# Shaping a nanobody against a cyclic nucleotide-binding domain

The target is a cyclic nucleotide-binding domain-containing protein from Bdellovibrionales, possibly represented here by just one domain. The site considered combines several β-strands with their neighbouring loops.

Target sequence: MYSLIKKQANDVVLTEGTLEPYIYIIKSGTLNAIKSHGRQTQVIAQLNPGDFVGEMAHLGSVKAHSASIVAAVDSELIQIDADKIFDVLAQNPIWLKALLKNLVKKIEVANNKQHPKFN

The binder is a 123-residue nanobody with three variable loops, CDR1, CDR2 and CDR3.

Starting sequence: QVQLVESGGGLAQAGGSLRLSCAASGRTLSYVATAWFRQPPGKEREFVAAGSWYNGKTYYADSVKGRFTISRDNAKNTVYLQMNSLKPEDTAVYYCAALNGGYVDDPEDYAYWGQGTQVTVSS

Predicted starting complex, target first:
């Protein structure tokens, strides 16, 4: 089951280094992914309606958000319990979960090459 | 596309307090931190305090630690600098600034700047 939530511009949706039981889909607005290393910070991606947020921490190799996610404008998000996603994957052929994990790993590798300071 | 407006400056006595406000407005903007810088008379602009609000960290110049506190009210799009135990050497024009990316304490990395508010501390 899902919930609709609203975020004001500059509200924090996800914090780098934490893990929460939710994944989000952007219904409206724009979010930014922000990484930091020491005193240095960078916006590494802009996220738009239809994009997932927070899925990498649940599907990837590191069980913590690799970036903070902040609303760039007033935004509306679909909040999904991450356990519900895993329930759906368990009801489907095993290759679907394997495909998703493989794609996540490829994304992790690509991100590491592009932003080495923040990995 | 972000406009920053400082307020709350003025004249204070040594040992007194002031609170500066920095109101942000404008179109969609991804900024990762906000900061206060100051320019004392006849000196270069220097770092005072910063907040990287997305991870809750705050940073202070050694000269103001324990006396100044930076905070944010996101509902009002406003950042504050609470200045306690003021000293004459705190006399400066105070600037609010917003960072797109880079080092939180490096003024050359800041993309947006307010016009400044004067703080004068008399002995």
């Amino acid at each position: 089951m899902y919930s609709l939530i609203k975020k004001q511009a500059n509200d924090v949706v996800l914090t780098e280094g934490t893990l929460e039981p939710y994944i989000y889909i952007i219904k409206s607005g724009t979010l930014n992914a922000i990484k930091s290393h020491g005193r240095q910070t960078q916006v590494i991606a802009q996220l738009n309606p239809g994009d997932f947020v927070g899925e990498m921490a649940h599907l990837g190799s590191v069980k913590a958000h690799s970036a903070s996610i902040v609303a760039a404008v007033d935004s509306e998000l679909i909040q999904i319990d991450a356990d519900k996603i895993f329930d759906v994957l368990a009801q489907n052929p095993i290759w679907l979960k394997a495909l998703l994990k493989n794609l996540v790993k490829k994304i992790e590798v690509a991100n590491n090459k592009q932003h080495p300071k923040f990995n | 596309q972000v406009q920053l407006v400082e307020s709350g400056g003025g004249l204070a006595q040594a040992g007194g307090s002031l609170r500066l406000s920095c109101a942000a407005s404008g179109r969609t903007l991804s900024y990762v931190a906000t900061a206060w810088f100051r320019q004392p008379p006849g000196k270069e602009r220097e770092f005072v305090a910063a907040g990287s609000w997305y991870n809750g960290k705050t940073y202070y110049a050694d000269s103001v630690k324990g006396r100044f506190t930076i905070s944010r009210d996101n509902a009002k799009n406003t950042v504050y600098l609470q200045m306690n135990s003021l000293k004459p050497e705190d006399t400066a024009v105070y600037y609010c600034a917003a960072l797109n990316g880079g080092y939180v304490d490096d003024p050359e990395d800041y993309a947006y700047w307010g016009q400044g508010t004067q703080v004068t501390v008399s002995s």

Numbering runs sequentially along each chain and follows no antibody scheme. Every structure, and every gain, loss or tie described here, is a computational estimate rather than a measurement. Each round mutates the reference, meaning the best nanobody so far, and is compared with it.

## The three binding loops

Round 1 makes Gly102Pro in CDR3. The starting design has no reliable placement on the target, so the glycine has no assignable contacts. The mutant underperforms in silico and is dropped. Its placement is also uncertain, leaving no contacts to explain the result.

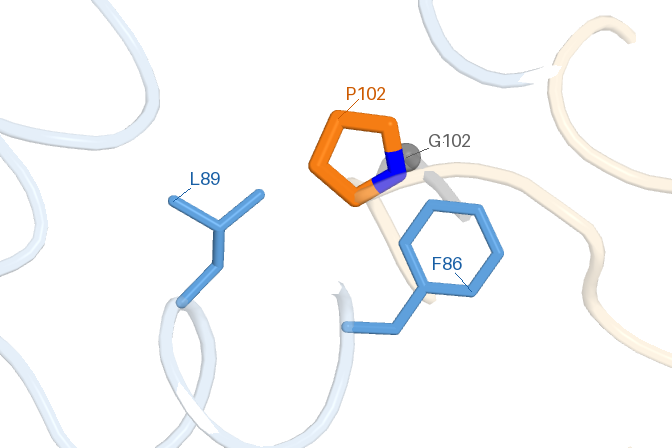
Gly102Pro near target Phe86 and Leu89, with the old binder overlaid on the new pose; in close-ups, old side chains are gray, new ones orange and target residues blue. In every panel, a dashed line is a polar contact in that particular model; only those that persist from model to model count as bonds in the text.

Round 2 changes two CDR1 residues, Thr28Tyr/Tyr31Leu, whose partners are likewise unknown. The pair is predicted to weaken binding, so the starting design remains the reference. Again, no dependable pose emerges to suggest why.

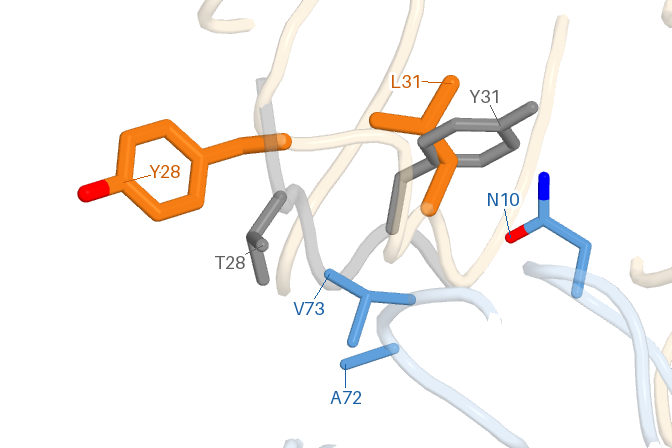
Thr28Tyr/Tyr31Leu with target Asn10, Ala72 and Val73.

Round 3 combines Ser52Met in CDR2 with Gly101Asp in CDR3, both without defined contacts beforehand. This design outperforms the start by a wide margin in silico and becomes the reference. A pose now emerges: Met52 lies against target Ser36, Arg39 and Gln40, while Asp101 touches target Val43 and hydrogen-bonds to its backbone. A flexible nonpolar chain and a short hydrogen-bond acceptor may together anchor the loops, though neither can be credited alone.

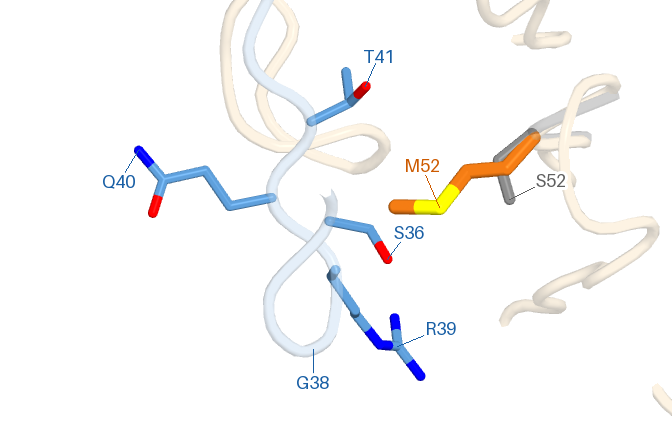
Ser52Met with target Ser36, Gly38, Arg39, Gln40 and Thr41.

## Polar contacts across the site

Round 4 tests Ser30Ile/Asn55Met. In CDR1, Ser30 hydrogen-bonds to target Asn32 and touches Ala72; in CDR2, Asn55 hydrogen-bonds to target Ser36. Predicted binding weakens, and the pair is discarded. Ile30 keeps only the Ala72 contact, and Met55 merely grazes the surface. Two polar bonds go without new packing in return, which new hydrogen bonds from binder Tyr54 and Tyr103 apparently cannot offset.

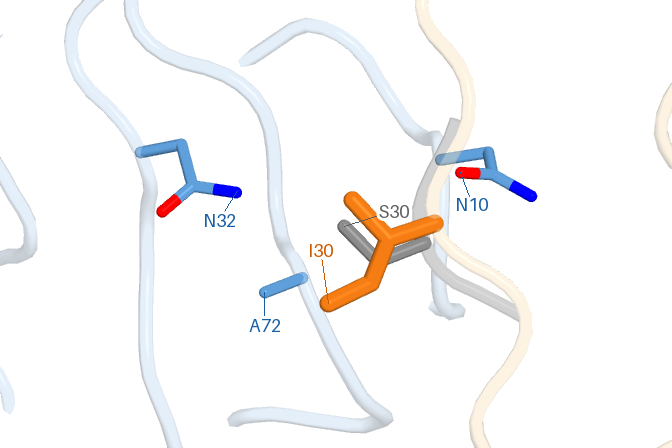
Ser30Ile with target Asn10, Asn32 and Ala72.

Round 5 introduces Tyr31Arg/Asp101Glu. Tyr31 rests against target Asn10 and bonds to it through its backbone, while Asp101 holds target Val43. The variant underperforms in silico and is set aside. Glu101 reproduces the aspartate's contacts, but Arg31 keeps only the backbone bond, and binder Asn77 loses a hydrogen bond to target Gln8. Those losses around the Asn10 loop may account for the decline.

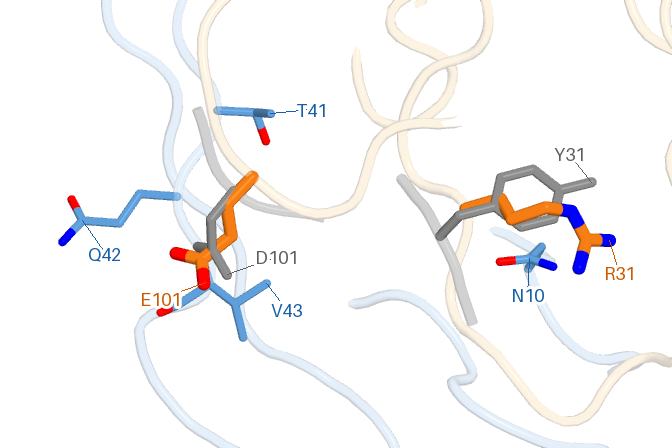
Asp101Glu/Tyr31Arg with target Asn10, Thr41, Gln42 and Val43.

Round 6 makes Asp105Pro, replacing the CDR3 residue that forms a salt bridge with target Arg39. Binding is predicted to weaken sharply, so Asp105 stays. The mutant can no longer be placed reliably. Proline both removes the charge and restricts the backbone, and either could be responsible.

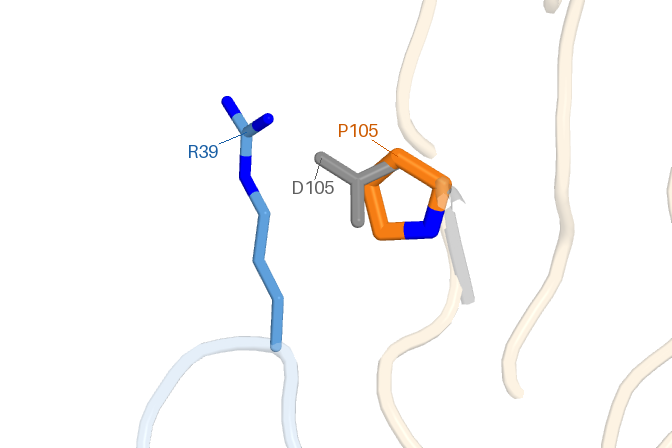
Asp105Pro with target Arg39.

## The strand faces and their neighbours

Round 7 pairs Tyr54His with Tyr103Met. In CDR2, Tyr54 covers target Ile34, Ser36, Thr41 and Ser68, hydrogen-bonding to Thr41 and, through its backbone, to Thr15. In CDR3, Tyr103 leans on target Arg39 and Gln40. The pair outperforms the reference in silico and replaces it.

Met103 keeps the tyrosine's partners. His54 retains the Thr15 bond and the packing with Ile34 and Ser68, and now hydrogen-bonds to both target serines. Its compact polar ring plausibly suits these hydroxyls, even though binder Asn55 loses its own Ser36 bond, but the two mutations are not separated here.

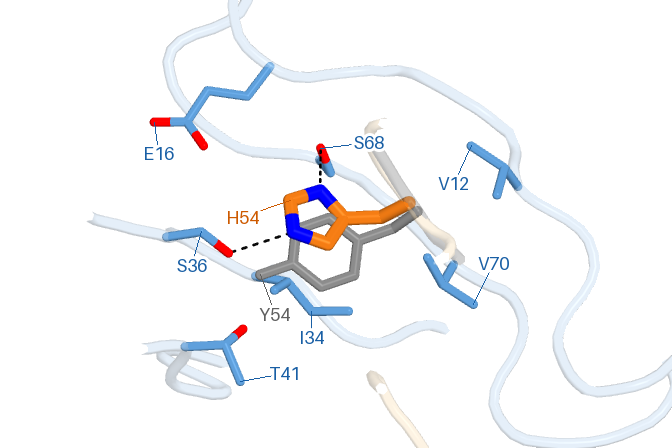
Tyr54His with target Val12, Glu16, Ile34, Ser36, Thr41, Ser68 and Val70.

Round 8 makes Ser30Phe alone, at the serine that bonds to target Asn32 and touches Ala72. The mutation is predicted to strengthen binding and is carried forward. Phe30 spreads across target Asn32, Val70, Ala71 and Ala72, and binder Thr28 gains contact with target Ala9. Covering this largely nonpolar patch seems worth more than the serine's hydrogen bond.

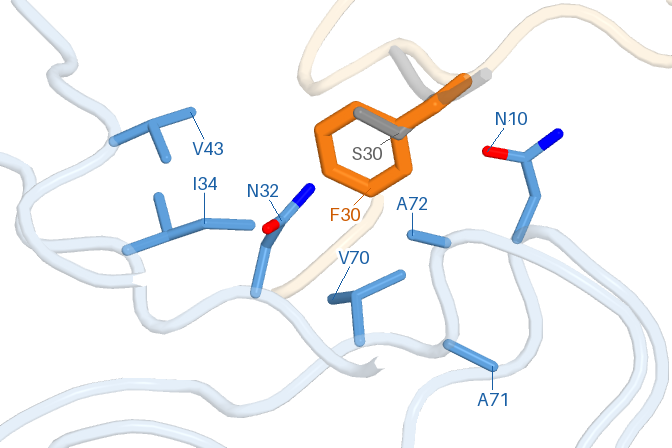
Ser30Phe with target Asn10, Asn32, Ile34, Val43, Val70, Ala71 and Ala72.

## Around the target's Arg39

Round 9 tries Tyr59Trp/Met103Tyr. Both old residues touch target Arg39; Tyr59, in CDR2, also bonds to the target's Gly38 backbone, and Met103 reaches Gln40. Predicted binding is essentially unchanged, and the reference stands. Trp59 loses the Gly38 bond and binder Met52 loses contact with Arg39, while Tyr103 adds a hydrogen bond to Gln40. These changes may simply cancel.

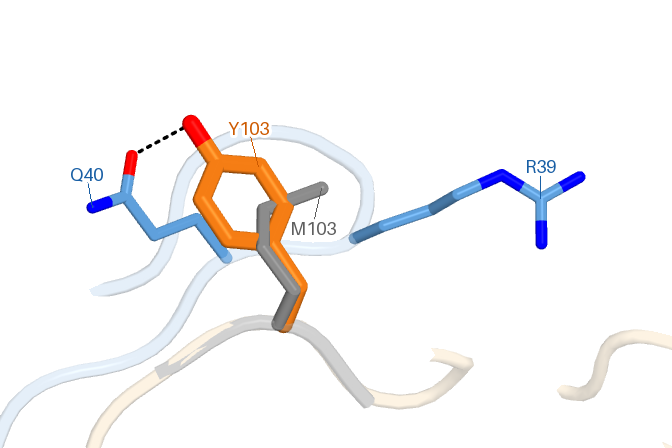
Met103Tyr with target Arg39 and Gln40.

Round 10 combines Met103Tyr with Val104Lys. Next to Met103, Val104 nestles against target Arg39 and shares a backbone-to-backbone hydrogen bond with it. The design underperforms badly in silico and is rejected. Lys104 makes no lasting target contact, Tyr103 takes over the backbone bond, and binder Tyr59 loses its bond to target Gly38. Since Tyr103 appeared in the neutral pair of round 9, lysine is the likelier cause, perhaps because its positive charge repels the arginine.

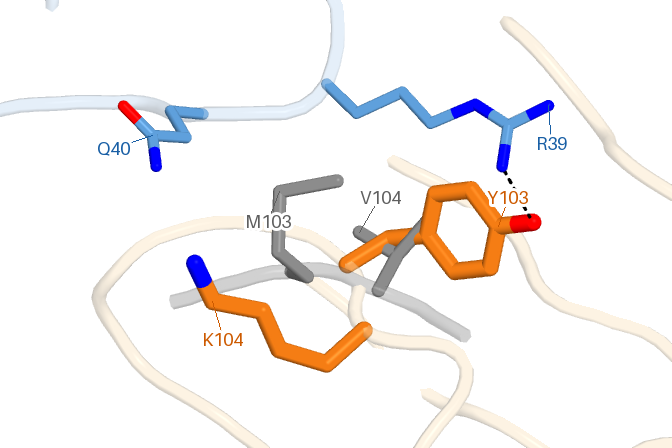
Met103Tyr/Val104Lys with target Arg39 and Gln40, the old binder overlaid on the new pose.

## Along the target's strands

Round 11 makes Phe30Ile/Asn100Leu. Phe30 covers the target's Val70–Ala72 patch and Asn32, whereas Asn100 in CDR3 only brushes target Thr41, Gln42 and Val43. The pair is predicted to weaken binding and is not kept. Leu100 gains packing with Val43, but Ile30 reaches only Ala72, as in round 4. A branched chain appears unable to replace the broad, flat ring.

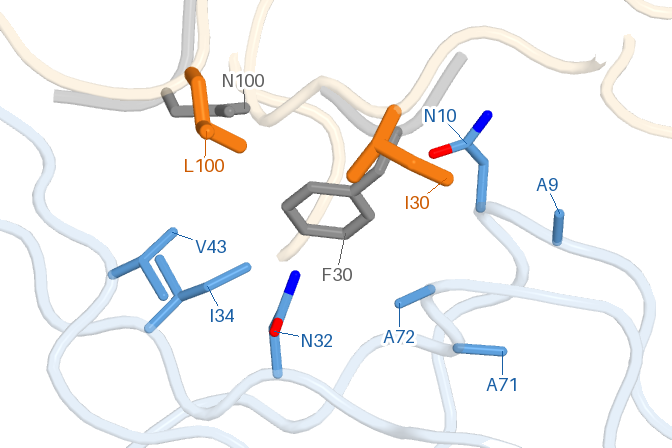
Phe30Ile/Asn100Leu with target Ala9, Asn10, Asn32, Ile34, Val43, Ala71 and Ala72.

Round 12 tests His54Trp, at the residue bonded to target Thr15, Ser36 and Ser68. In silico it underperforms by a large margin, so histidine stays. Trp54 contacts target Ile34, Ser36, Ser68 and Val70 but loses all those hydrogen bonds, including the one from its backbone. The larger ring probably covers polar groups without satisfying them.

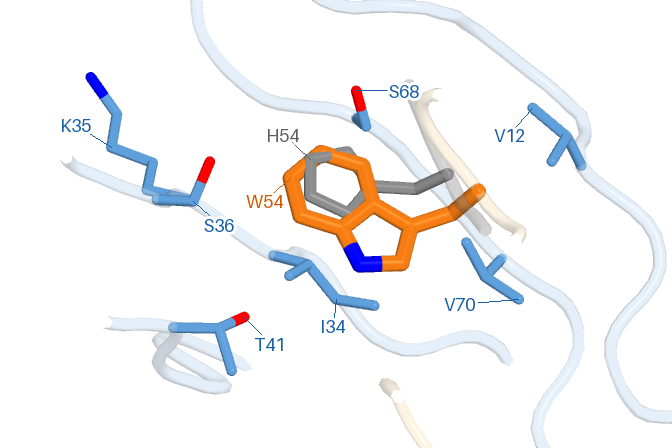
His54Trp with target Val12, Ile34, Lys35, Ser36, Thr41, Ser68 and Val70.

Round 13 introduces Tyr31Leu/Gly102Ser. Tyr31 sits against target Asn10, and Gly102 pairs backbone to backbone with target Thr41. Predicted binding falls steeply, and the reference is retained. Both positions keep their backbone bonds, but Leu31 no longer packs with Asn10. Binder Asp101 also loses its bond to target Val43, and Asn55 replaces His54 as the partner of target Ser36. A side chain at 102 may disturb CDR3, although the leucine could also contribute.

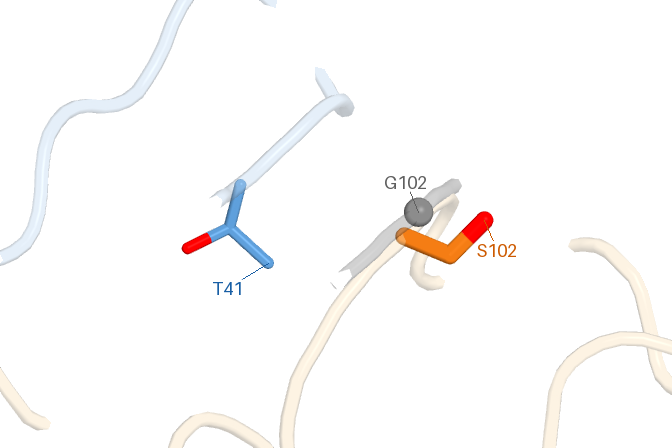
Gly102Ser with target Thr41.

Round 14 combines Met52Trp with Gly102Thr. Met52 now fits against target Ser36, Arg39 and Thr41, the last also being Gly102's partner. The variant is predicted to weaken binding greatly and is dropped. No trustworthy pose remains. Both replacements add bulk near Thr41, so crowding is plausible, but there are no contacts to confirm it.

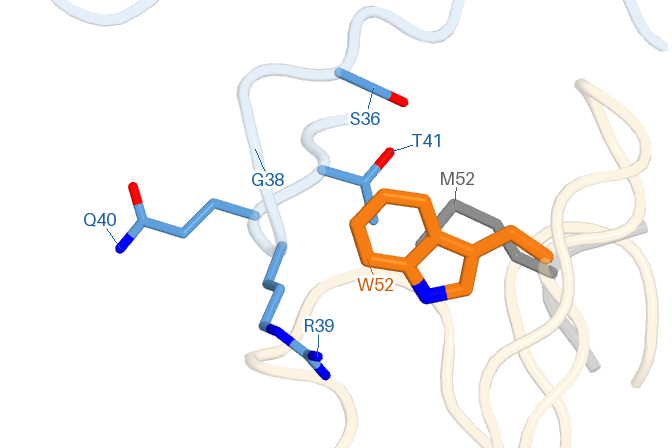
Met52Trp with target Ser36, Gly38, Arg39, Gln40 and Thr41.

## CDR1 and the neighbouring loops

Round 15 makes Tyr31Phe/Asn100Thr, changing the ring beside target Asn10 and the residue that skims target Thr41 to Val43. The pair underperforms in silico and is discarded. Phe31 preserves both interactions with Asn10, Thr100 lightly touches Val43, and binder Phe30 gains contact with that valine. The contacts do not explain the decline.

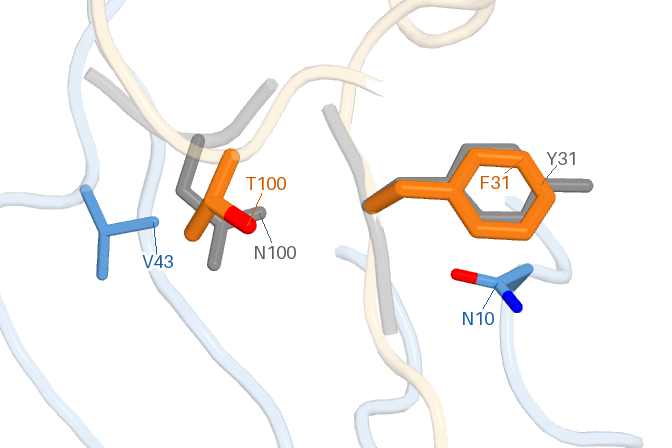
Tyr31Phe/Asn100Thr with target Asn10 and Val43.

Round 16 restores two starting residues through Phe30Ser/His54Tyr. Phe30 covers the patch around target Val70, and His54 bridges target Ser36 and Ser68. Binding is predicted to weaken, so neither reversal is kept. Ser30 touches only Ala72, while Tyr54 trades the serine bonds for one to target Thr41. The result agrees with rounds 7 and 8, although it cannot apportion the loss.

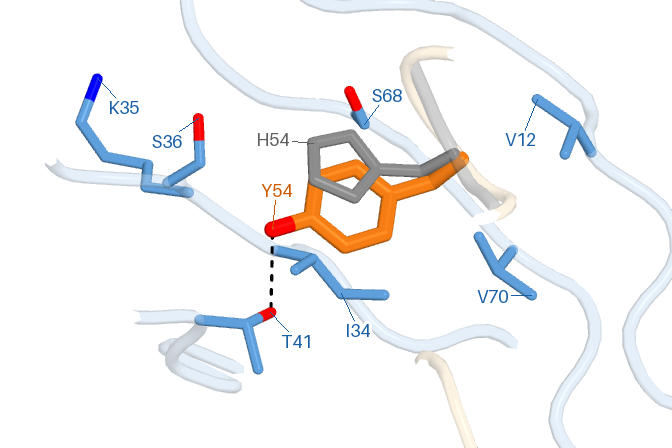
His54Tyr with target Val12, Ile34, Lys35, Ser36, Thr41, Ser68 and Val70.

Round 17 tests Phe30Tyr/Asp105Gln, altering the ring on the target's nonpolar patch and the salt bridge to target Arg39. The design underperforms the reference in silico and is not adopted. Tyr30 keeps the packing and adds a hydrogen bond to target Asn32, whereas Gln105 hardly reaches Arg39. Losing the charge pair is the likelier cause, consistent with round 6.

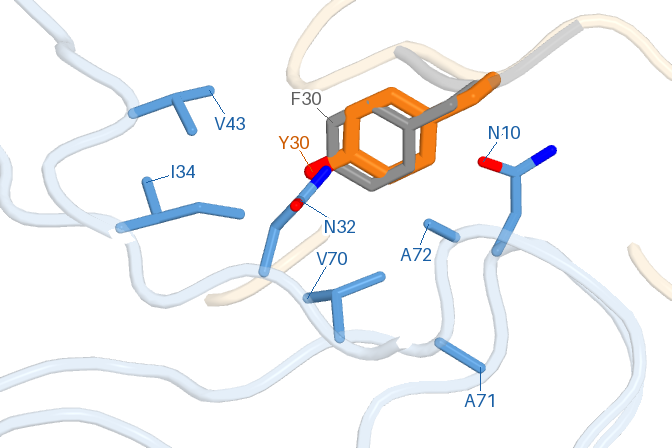
Phe30Tyr with target Asn10, Asn32, Ile34, Val43, Val70, Ala71 and Ala72.

## What the target wants

The best design overall comes from round 8 and carries Ser30Phe/Ser52Met/Tyr54His/Gly101Asp/Tyr103Met. It far outperforms the start in silico, with a confidently modelled interface.

Final sequence: QVQLVESGGGLAQAGGSLRLSCAASGRTLFYVATAWFRQPPGKEREFVAAGMWHNGKTYYADSVKGRFTISRDNAKNTVYLQMNSLKPEDTAVYYCAALNDGMVDDPEDYAYWGQGTQVTVSS

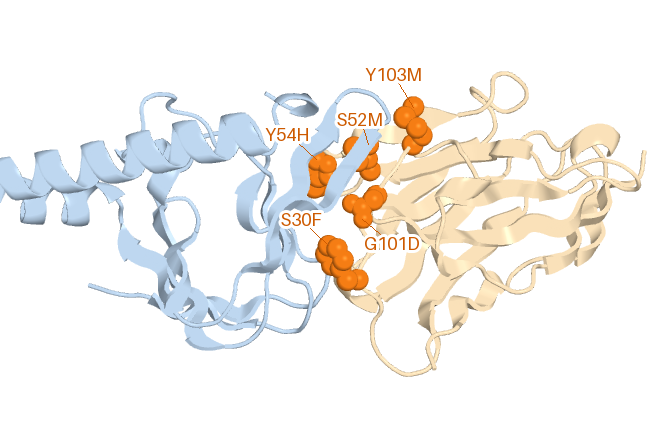
The final complex, with the target pale blue, the binder pale orange and side chains that differ from the start shown as orange spheres.

On the strand faces, the predictions favor a flat aromatic ring at binder position 30, over target Val70 to Ala72, and a compact, hydrogen-bonding histidine at 54, between target Ser36 and Ser68. They also favor keeping binder Tyr31 against target Asn10, whose loop is further held by the nanobody's framework residues Arg72 and Asn74.

Along the target's Arg39–Val43 stretch, backbone hydrogen bonds run to binder Asp101, Gly102 and Val104. Binder Met52, Tyr59, Met103 and Val104 surround target Arg39, and Asp105 supplies the opposite charge. Here the predictions favor flexible nonpolar packing at 52, glycine at 102 and an acid at 105, while 103 appears to accept methionine or tyrosine.

The clearest things to avoid are tryptophan at binder position 54 and proline at 105. Evidence mostly from paired mutations also argues against isoleucine at 30, extra bulk at 52 or 102, a positive charge at 104 and a neutral residue at 105.